The target is a lipoprotein from Nocardioides simplex. Its binding site combines several strands with neighbouring loops, and the binder is a nanobody of 116 residues.

Target sequence: MTVTTRRSGLRNAALLLAFSALAAGCAGNDEEATVAGATVLIATGALDGESDVMVSGVVEKIGDCLGIKVEQTTYPLIWPRDAKVEDARVSLDDTSFGIGDELSGGGAFLPEPYPSQAPDIPEGCRSATGEVVLLSQLK

Starting nanobody: QVQLVESGGGLVRTGGSLRLSCAASGSVSGDSIWKWYRQAPGLQREWIATIFGNNLRLYASSVEGRFTGSRENEETVYLYLNNLEPEDTAVYYCEVHDREKGLSYWGQGTQVTVSS

Backbone model:
Amino acid sequence: MTVTTRRSGLRNAALLLAFSALAAGCAGNDEEATVAGATVLIATGALDGESDVMVSGVVEKIGDCLGIKVEQTTYPLIWPRDAKVEDARVSLDDTSFGIGDELSGGGAFLPEPYPSQAPDIPEGCRSATGEVVLLSQLK
Amino acid sequence: QVQLVESGGGLVRTGGSLRLSCAASGSVSGDSIWKWYRQAPGLQREWIATIFGNNLRLYASSVEGRFTGSRENEETVYLYLNNLEPEDTAVYYCEVHDREKGLSYWGQGTQVTVSS
């Protein structure tokens, strides 16, 4: 199994701060993008290129996050930086998505430790495998 | 298993460029995850780049814009190092992660030394 070297001391400290940020109104503006009460996870940095690894599934909640059900497993779904959340839907490339919609695109299944382009993933949103899905583009 | 061999390191002056290679002893799947790390003497290993599938790439902020990763084929990835500075001096390591087995394989590293 890939052994997670500490991605950073900030990750361990962030777990403590994440509890405090979730429990108090210390959550910053701009992190409250939601779809039907589920947090929409958006990449925090640029991606270079497009994946030829296809990910297909149905948009649904996983814990308090917006995710994607691929076969029998639901994963937290990280959207590209240009995704926008409005009217309880996620818009990308003139397409919008809500819970129950099918989504297919290039992407990756990311095991821990996550690259710095991944936002913090709340513990309650963790998939059965610990993986998250990073969407690089629609197809 | 898979055995990885890094190559292409060497001594280069500040501002110079190198191409590092990482070659696998067998095919890895198209959804494999290839990573580059480096470790300077006395410091912890630092993640610097990830290459997904054929060519989706992520970089640490410390190297973004200067380093470029690519996957040449199912067995080989490259890391192009440009505008090198003395702080880039390190042993550079390659890892491939087999997602199906949840296992990672590492190379032995290749030394990059950047002189003033």

Every structure and outcome here is computed, with no measured affinity behind it. Numbering runs sequentially along each chain and follows no antibody scheme. Mutations are always in the binder, and each variant is made from and compared with the reference, the best design so far.

The first variant changes Ile33 to Phe, Arg57 to Ala and Gly102 to His. Ile33 in CDR1 rests on target Pro111, Arg57 in CDR2 holds target Asp48 by a salt bridge and a backbone hydrogen bond, and Gly102 in CDR3 has no steady partner. Does the variant gain or lose predicted affinity?

It loses predicted affinity, and no reliable pose emerges. Removing the salt bridge is a plausible cost, but the three mutations cannot be separated.

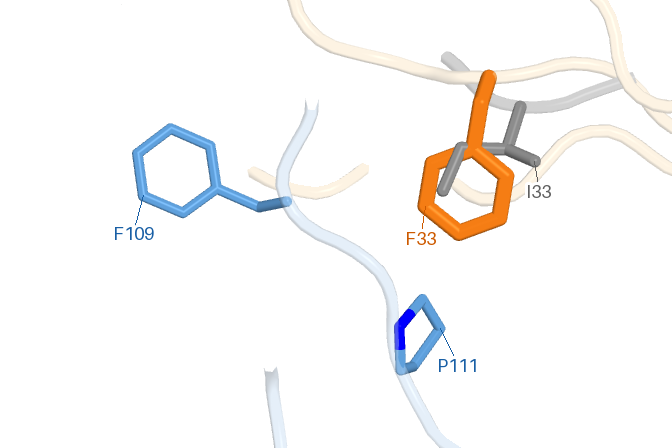
Ile33 to Phe is shown near target Phe109 and Pro111, with the old side chain gray, the new one orange and target residues blue. The close-ups each come from a single predicted structure, whose polar contacts are dashed; some don't hold up in repeat predictions, and the text doesn't count them.

Suppose Ile33 to Leu alone, at the contact with target Pro111, is claimed to make a better binder. Do you agree?

The prediction disagrees: it binds worse. The pose is uncertain, so contacts cannot explain the cost of such a conservative mutation.

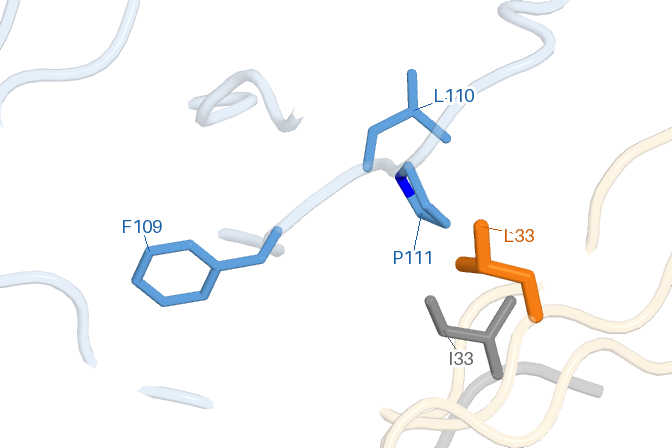
Ile33 to Leu is shown with target Phe109, Leu110 and Pro111.

Asp31 in CDR1 and Gly53 in CDR2 lack steady partners, while Leu56 in CDR2 lies against target Ser51 and Ser136. Does changing Asp31 to Ile, Gly53 to Ser and Leu56 to Ile leave predicted affinity intact?

No, predicted affinity drops. With no dependable pose, the cause stays open, and the starting design remains the reference.

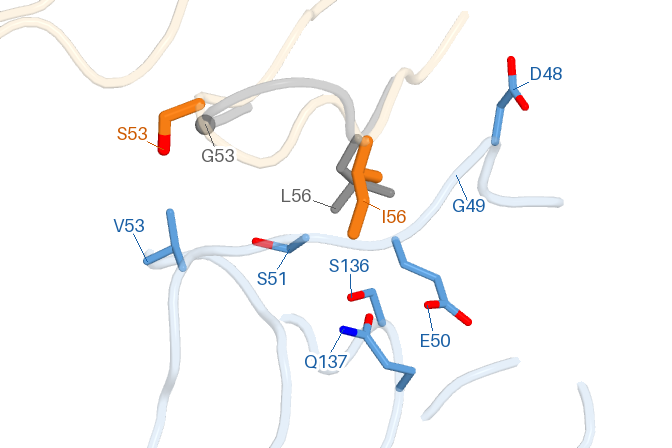
Leu56 to Ile and Gly53 to Ser are laid onto the earlier pose, near target Glu50, Ser51, Val53 and Ser136.

The next variant combines Ile33 to Leu, Leu58 to Phe and His97 to Tyr. Ile33 and CDR3's His97 both touch target Pro111, and Leu58 in CDR2 meets target Leu47, Pro115 and Gln117. Is predicted affinity gained or lost?

A large gain is predicted, and this variant becomes the reference. The pose shifts: Leu33 and Tyr97 still meet Pro111, while Phe58 sits among target Leu47, Leu110, Pro115 and Leu134. Binder Phe52 trades target Leu110 for Val53. The ring at 58 may fill this hydrophobic patch better, though no mutation can take sole credit. Leu33, unfavorable alone, is carried forward with the others.

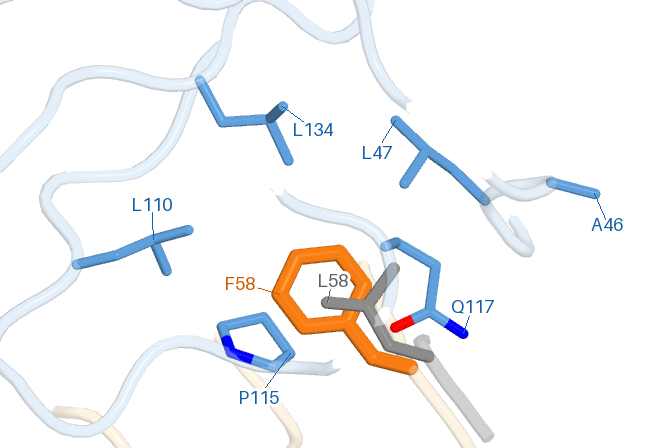
Leu58 to Phe is shown among target Leu47, Leu110, Pro115 and Leu134.

Asp31 now touches target Val53, Arg57 pairs with target Asp48, and Phe58 occupies the hydrophobic patch. Would you agree that Asp31 to Thr, Arg57 to Val and Phe58 to Leu together improve predicted binding?

No, predicted binding is far worse, and the pose is unresolved. Valine cannot form the salt bridge and leucine offers less surface than phenylalanine, so either may contribute.

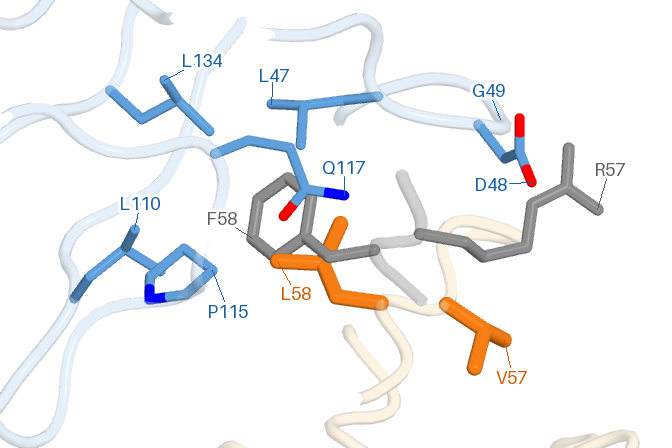
Phe58 to Leu and Arg57 to Val are shown near target Leu47, Asp48, Pro115 and Leu134.

Asn54 in CDR2 lies against target Asp52 and hydrogen bonds to it through both backbone and side chain. Does Asn54 to Trp leave predicted affinity unchanged?

No, predicted affinity actually increases, and Trp54 joins the reference. It keeps the backbone bond and the packing against Asp52 while giving up the side-chain bond. Elsewhere, binder Leu33 reaches target Leu110 and binder Phe58 reaches target Gln117. The broad indole and a closer overall fit may outweigh the lost bond.

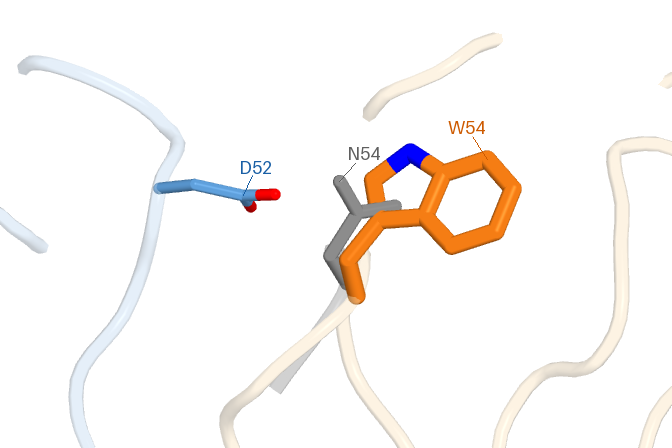
Asn54 to Trp is shown beside target Asp52.

In CDR2, Phe52 contacts target Val53 and Ala108, Gly53 grazes target Asp52, and Leu56 meets target Leu47, Glu50, Ser51 and Ser136. Does a variant with Phe52 to Tyr, Gly53 to Thr and Leu56 to Gly gain or lose predicted affinity?

It loses a great deal in the prediction and cannot be placed reliably. Stripping away the Leu56 side chain is a likely cost, although added bulk at 52 or 53 could also matter.

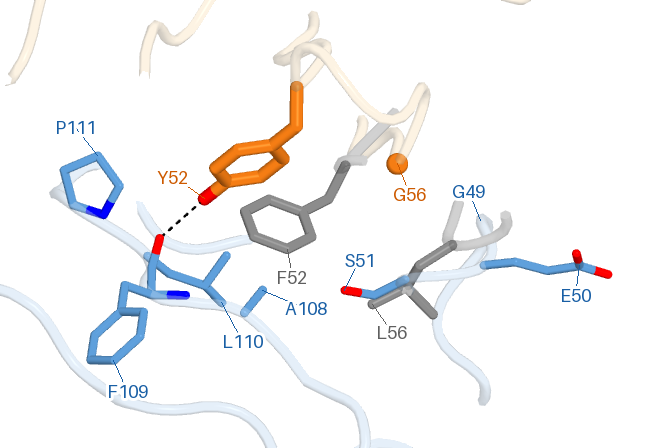
Phe52 to Tyr and Leu56 to Gly are shown near target Glu50, Ser51, Ala108 and Leu110.

Take the claim that Phe52 to Val, replacing the ring against target Val53 and Ala108, makes a better binder. Agree or disagree?

Agree: it is predicted to bind far better, and Val52 is carried forward. Valine keeps both partners. Binder Tyr97 gains a hydrogen bond to target Glu131, while binder Leu56 and Tyr59 stop leaning on target Glu50 and Asp48, respectively. The smaller side chain probably lets the nanobody settle more comfortably against the strand.

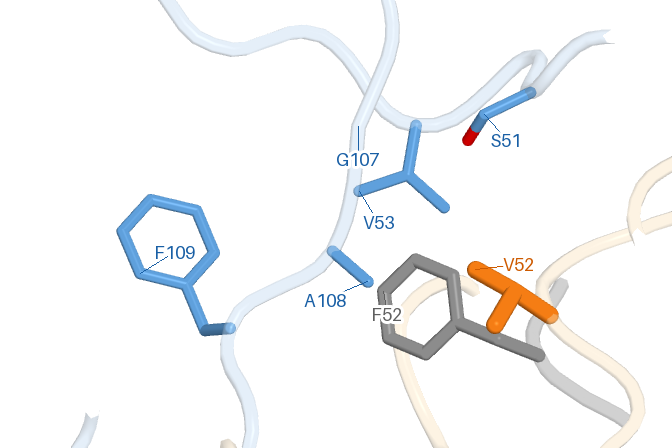
Phe52 to Val is shown with target Val53, Gly107 and Ala108.

Arg99 in CDR3 lies on target Phe109, hydrogen bonds to target Tyr75 and forms a salt bridge with target Glu131. Does Arg99 to Leu leave predicted affinity intact?

No, predicted affinity drops sharply. Leucine retains only the Phe109 contact, and binder Leu56 regains target Glu50. Nonpolar packing alone apparently cannot replace the interactions of arginine's charged tip.

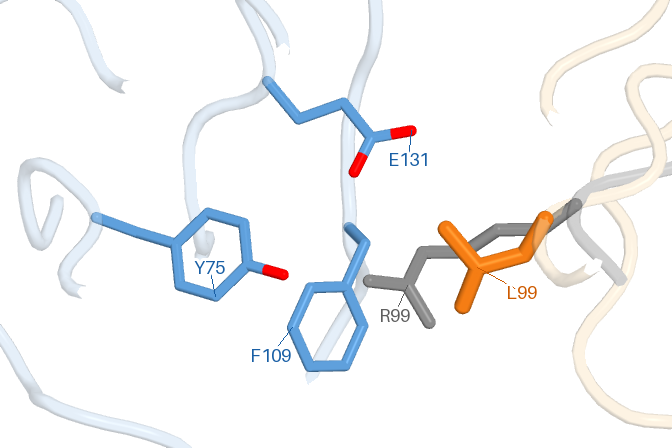
Arg99 to Leu is shown with target Tyr75, Phe109 and Glu131.

Leu33 sits against target Leu110 and Pro111. Can you tell whether Leu33 to Lys gains or loses predicted affinity?

The predicted loss is large. Lysine keeps Leu110 and hydrogen bonds to the backbone of target Phe109, but leaves Pro111. Binder Tyr97 loses its bond to target Glu131, and binder Asn55 loses its backbone bond to target Glu50. The new bond probably cannot pay for those losses and for placing a charge against a nonpolar surface.

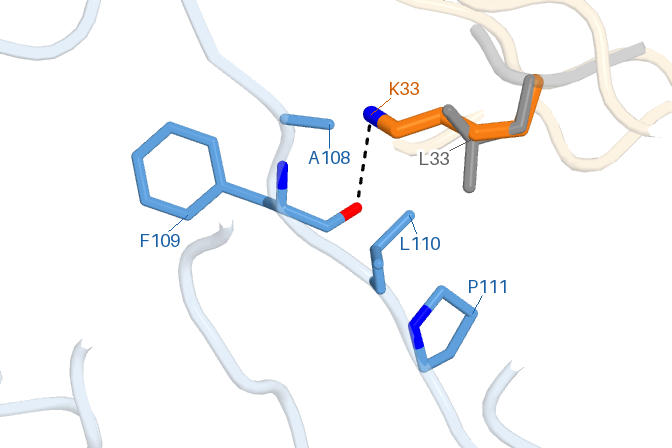
Leu33 to Lys is shown near target Phe109, Leu110 and Pro111.

Gly30 in CDR1 only brushes target Val53. Do you agree that Gly30 to Pro improves predicted binding?

No, predicted binding is about equal, and the reference keeps glycine. Proline makes the same glancing contact, suggesting that this edge of the interface tolerates a stiffer backbone without benefiting from it.

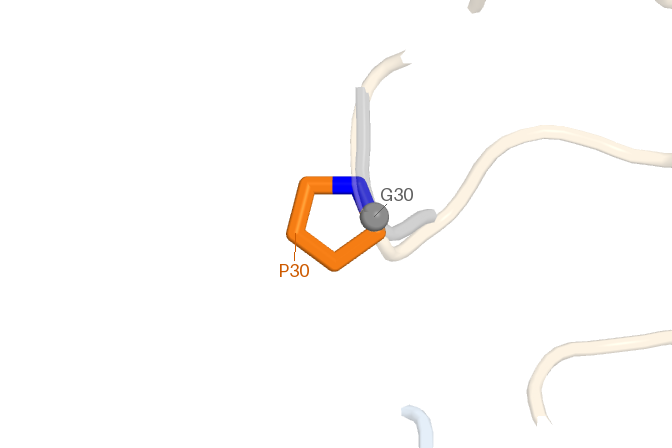
Gly30 to Pro is shown with no target residue close enough to be drawn.

Gly53 lightly touches target Asp52 and Val53, Phe58 contacts target Leu47, Pro115, Gln117 and Leu134, and Tyr97 engages target Pro111 and Glu131. Is predicted affinity intact after changing Gly53 to Arg, Phe58 to Asn and Tyr97 to Phe?

No, predicted affinity falls steeply, with no trustworthy pose. Crowding at 53, a polar group in the hydrophobic patch and removal of the tyrosine hydroxyl are all possible causes.

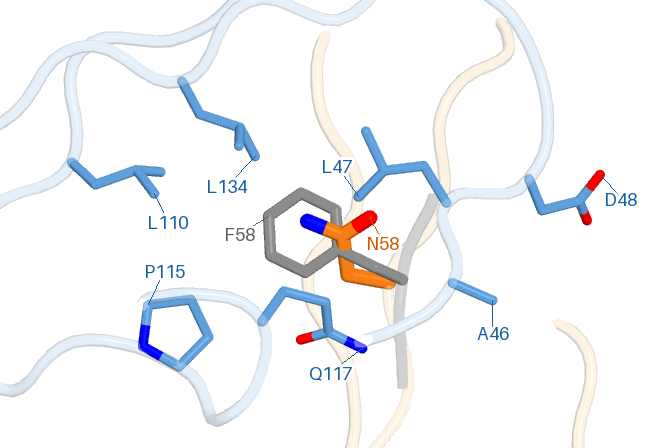
Phe58 to Asn is laid onto the earlier pose, among target Leu47, Pro115, Gln117 and Leu134.

Another variant changes Leu56 to Tyr, Arg57 to Tyr and Tyr97 to Asp. Leu56 meets target Leu47, Ser51 and Ser136, Arg57 pairs with target Asp48, and Tyr97 spans target Pro111 and Glu131. Does predicted affinity rise or fall?

It falls far below the reference, and the computed pose is unreliable. The Asp48 salt bridge is no longer possible and Asp97 might repel Glu131, but neither effect is isolated.

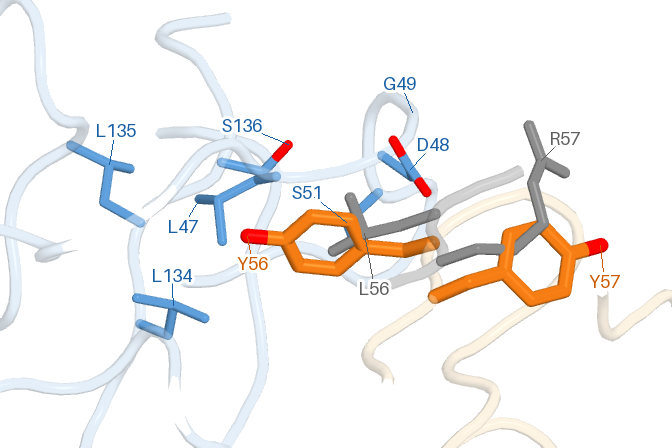
Leu56 to Tyr and Arg57 to Tyr are shown near target Leu47, Asp48, Ser51 and Ser136.

Leu56 to Thr alone puts a short polar side chain where leucine meets target Leu47, Ser51 and Ser136. Would you agree that this improves predicted binding?

No, it is predicted to bind far worse. Threonine touches Ser51 and hydrogen bonds to its backbone, but no longer reaches Leu47 or Ser136. The backbone bond between binder Asn55 and target Glu50 also disappears. Leucine's nonpolar reach seems more valuable than the added bond.

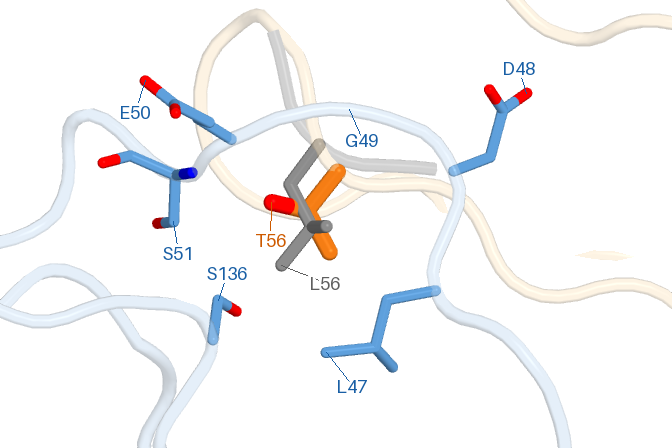
Leu56 to Thr is shown with target Leu47, Glu50, Ser51 and Ser136.

Asp31 rests against target Val53. Does Asp31 to Glu leave predicted affinity intact?

Yes, predicted affinity is about the same, and the reference keeps aspartate. Glutamate preserves the charge but only skims Val53, so close packing here probably contributes little.

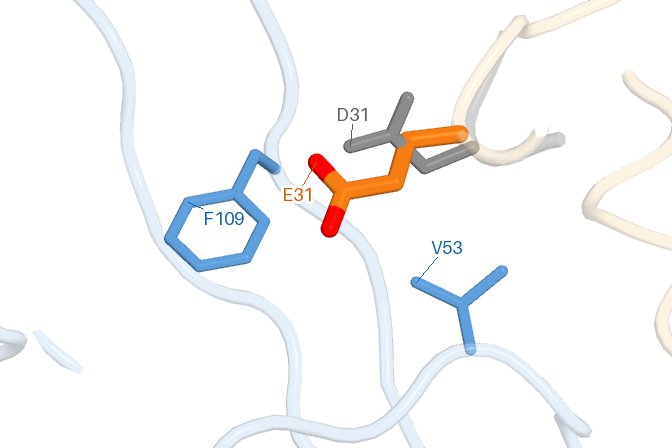
Asp31 to Glu is shown near target Val53 and Phe109, with the old binder laid onto the new pose.

Tyr97 lies on target Pro111 and hydrogen bonds to target Glu131. Does Tyr97 to Lys gain or lose predicted affinity?

It loses predicted affinity. Lysine still touches Pro111, but the hydrogen bond goes and no salt bridge replaces it, despite the opposite charges. Tyrosine's rigid ring may position a polar group better than a flexible chain can.

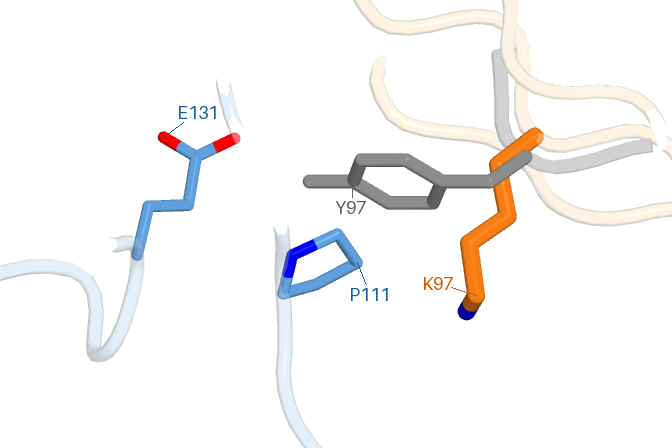
Tyr97 to Lys is shown with target Pro111 and Glu131.

Phe58 sits among target Leu47, Pro115, Gln117 and Leu134. If Phe58 to Thr is said to make a better binder, do you agree?

The prediction disagrees, with far worse binding. Threonine keeps only Leu47, and binder Asn55 loses its backbone bond to target Glu50. Binder Leu56 picks up target Gly49 and Glu50, and binder Tyr59 picks up target Asp48, but these apparently cannot offset an underfilled hydrophobic patch.

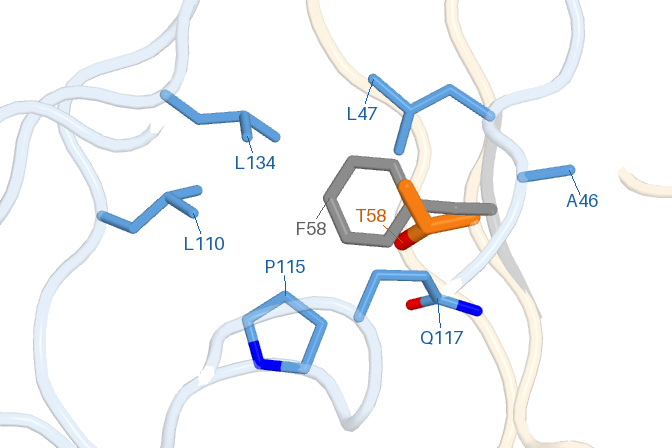
Phe58 to Thr is shown among target Leu47, Pro115, Gln117 and Leu134.

Lys35 in CDR1 grazes target Pro111 and Pro113, Tyr59 in CDR2 bonds through its backbone to target Gln117, and Arg99 engages target Tyr75, Phe109 and Glu131. Does changing Lys35 to Arg, Tyr59 to Leu and Arg99 to Asn leave predicted affinity intact?

No, predicted affinity drops greatly, and no clear pose is found. Losing the charge at 99 would fit the earlier leucine result, though the other mutations may share responsibility.

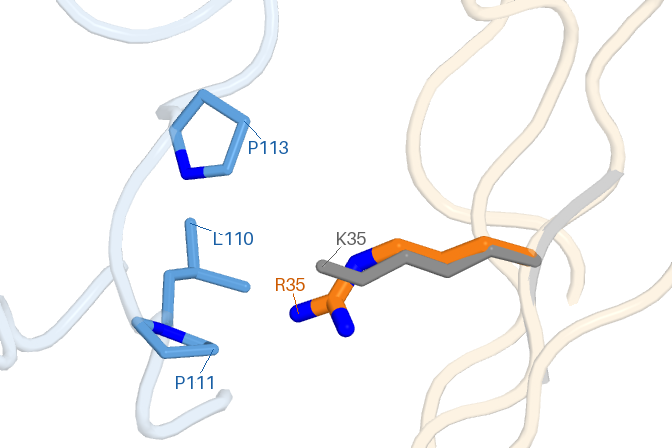
Lys35 to Arg is laid onto the earlier pose, near target Leu110, Pro111 and Pro113.

The best design overall carries Ile33 to Leu, Phe52 to Val, Asn54 to Trp, Leu58 to Phe and His97 to Tyr. It is predicted to bind far better than the starting nanobody, with a confidently modelled interface.

Final nanobody: QVQLVESGGGLVRTGGSLRLSCAASGSVSGDSLWKWYRQAPGLQREWIATIVGWNLRFYASSVEGRFTGSRENEETVYLYLNNLEPEDTAVYYCEVYDREKGLSYWGQGTQVTVSS

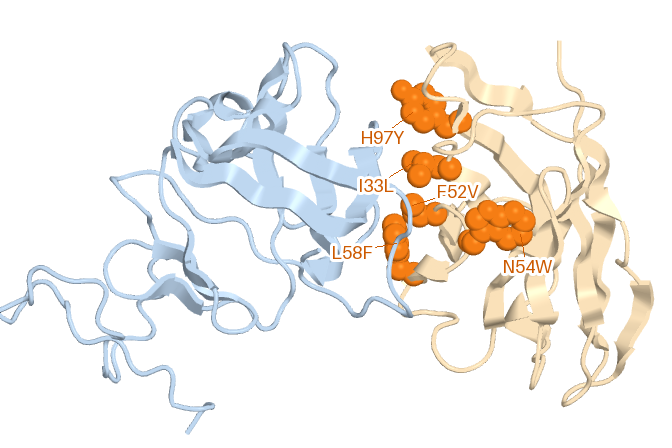
The whole final complex is shown with the target pale blue, the binder pale orange and the side chains that differ from the start as orange spheres.

Against this target, the predictions favor a CDR2 with side chains sized to each spot. Compact Val52 suits target Val53 and Ala108, broad Trp54 covers target Asp52, and nonpolar Leu56 reaches target Leu47, Ser51 and Ser136. Aromatic Phe58 fills the patch formed by target Leu47, Pro115 and Leu134. Binder Asn55, Arg57 and Tyr59 add backbone hydrogen bonds to target Glu50, Asp48 and Gln117, respectively. The Arg57 salt bridge also looks worth keeping, although that residue is only ever changed alongside others.

Outside CDR2, the predictions favor nonpolar Leu33 against target Leu110 and Pro111, in company with Phe58 and Tyr97. They also favor binder Tyr97 and Arg99 converging on target Glu131, one with a hydroxyl and the other with a positive charge. Binder positions 30 and 31 tolerate proline and glutamate, respectively, without benefit. The predictions argue against small polar residues at 56 or 58, lysine at 33 or 97, and removing the charge at 99. At both 33 and 56, a new hydrogen bond that comes at the expense of nonpolar packing is predicted to be a poor trade.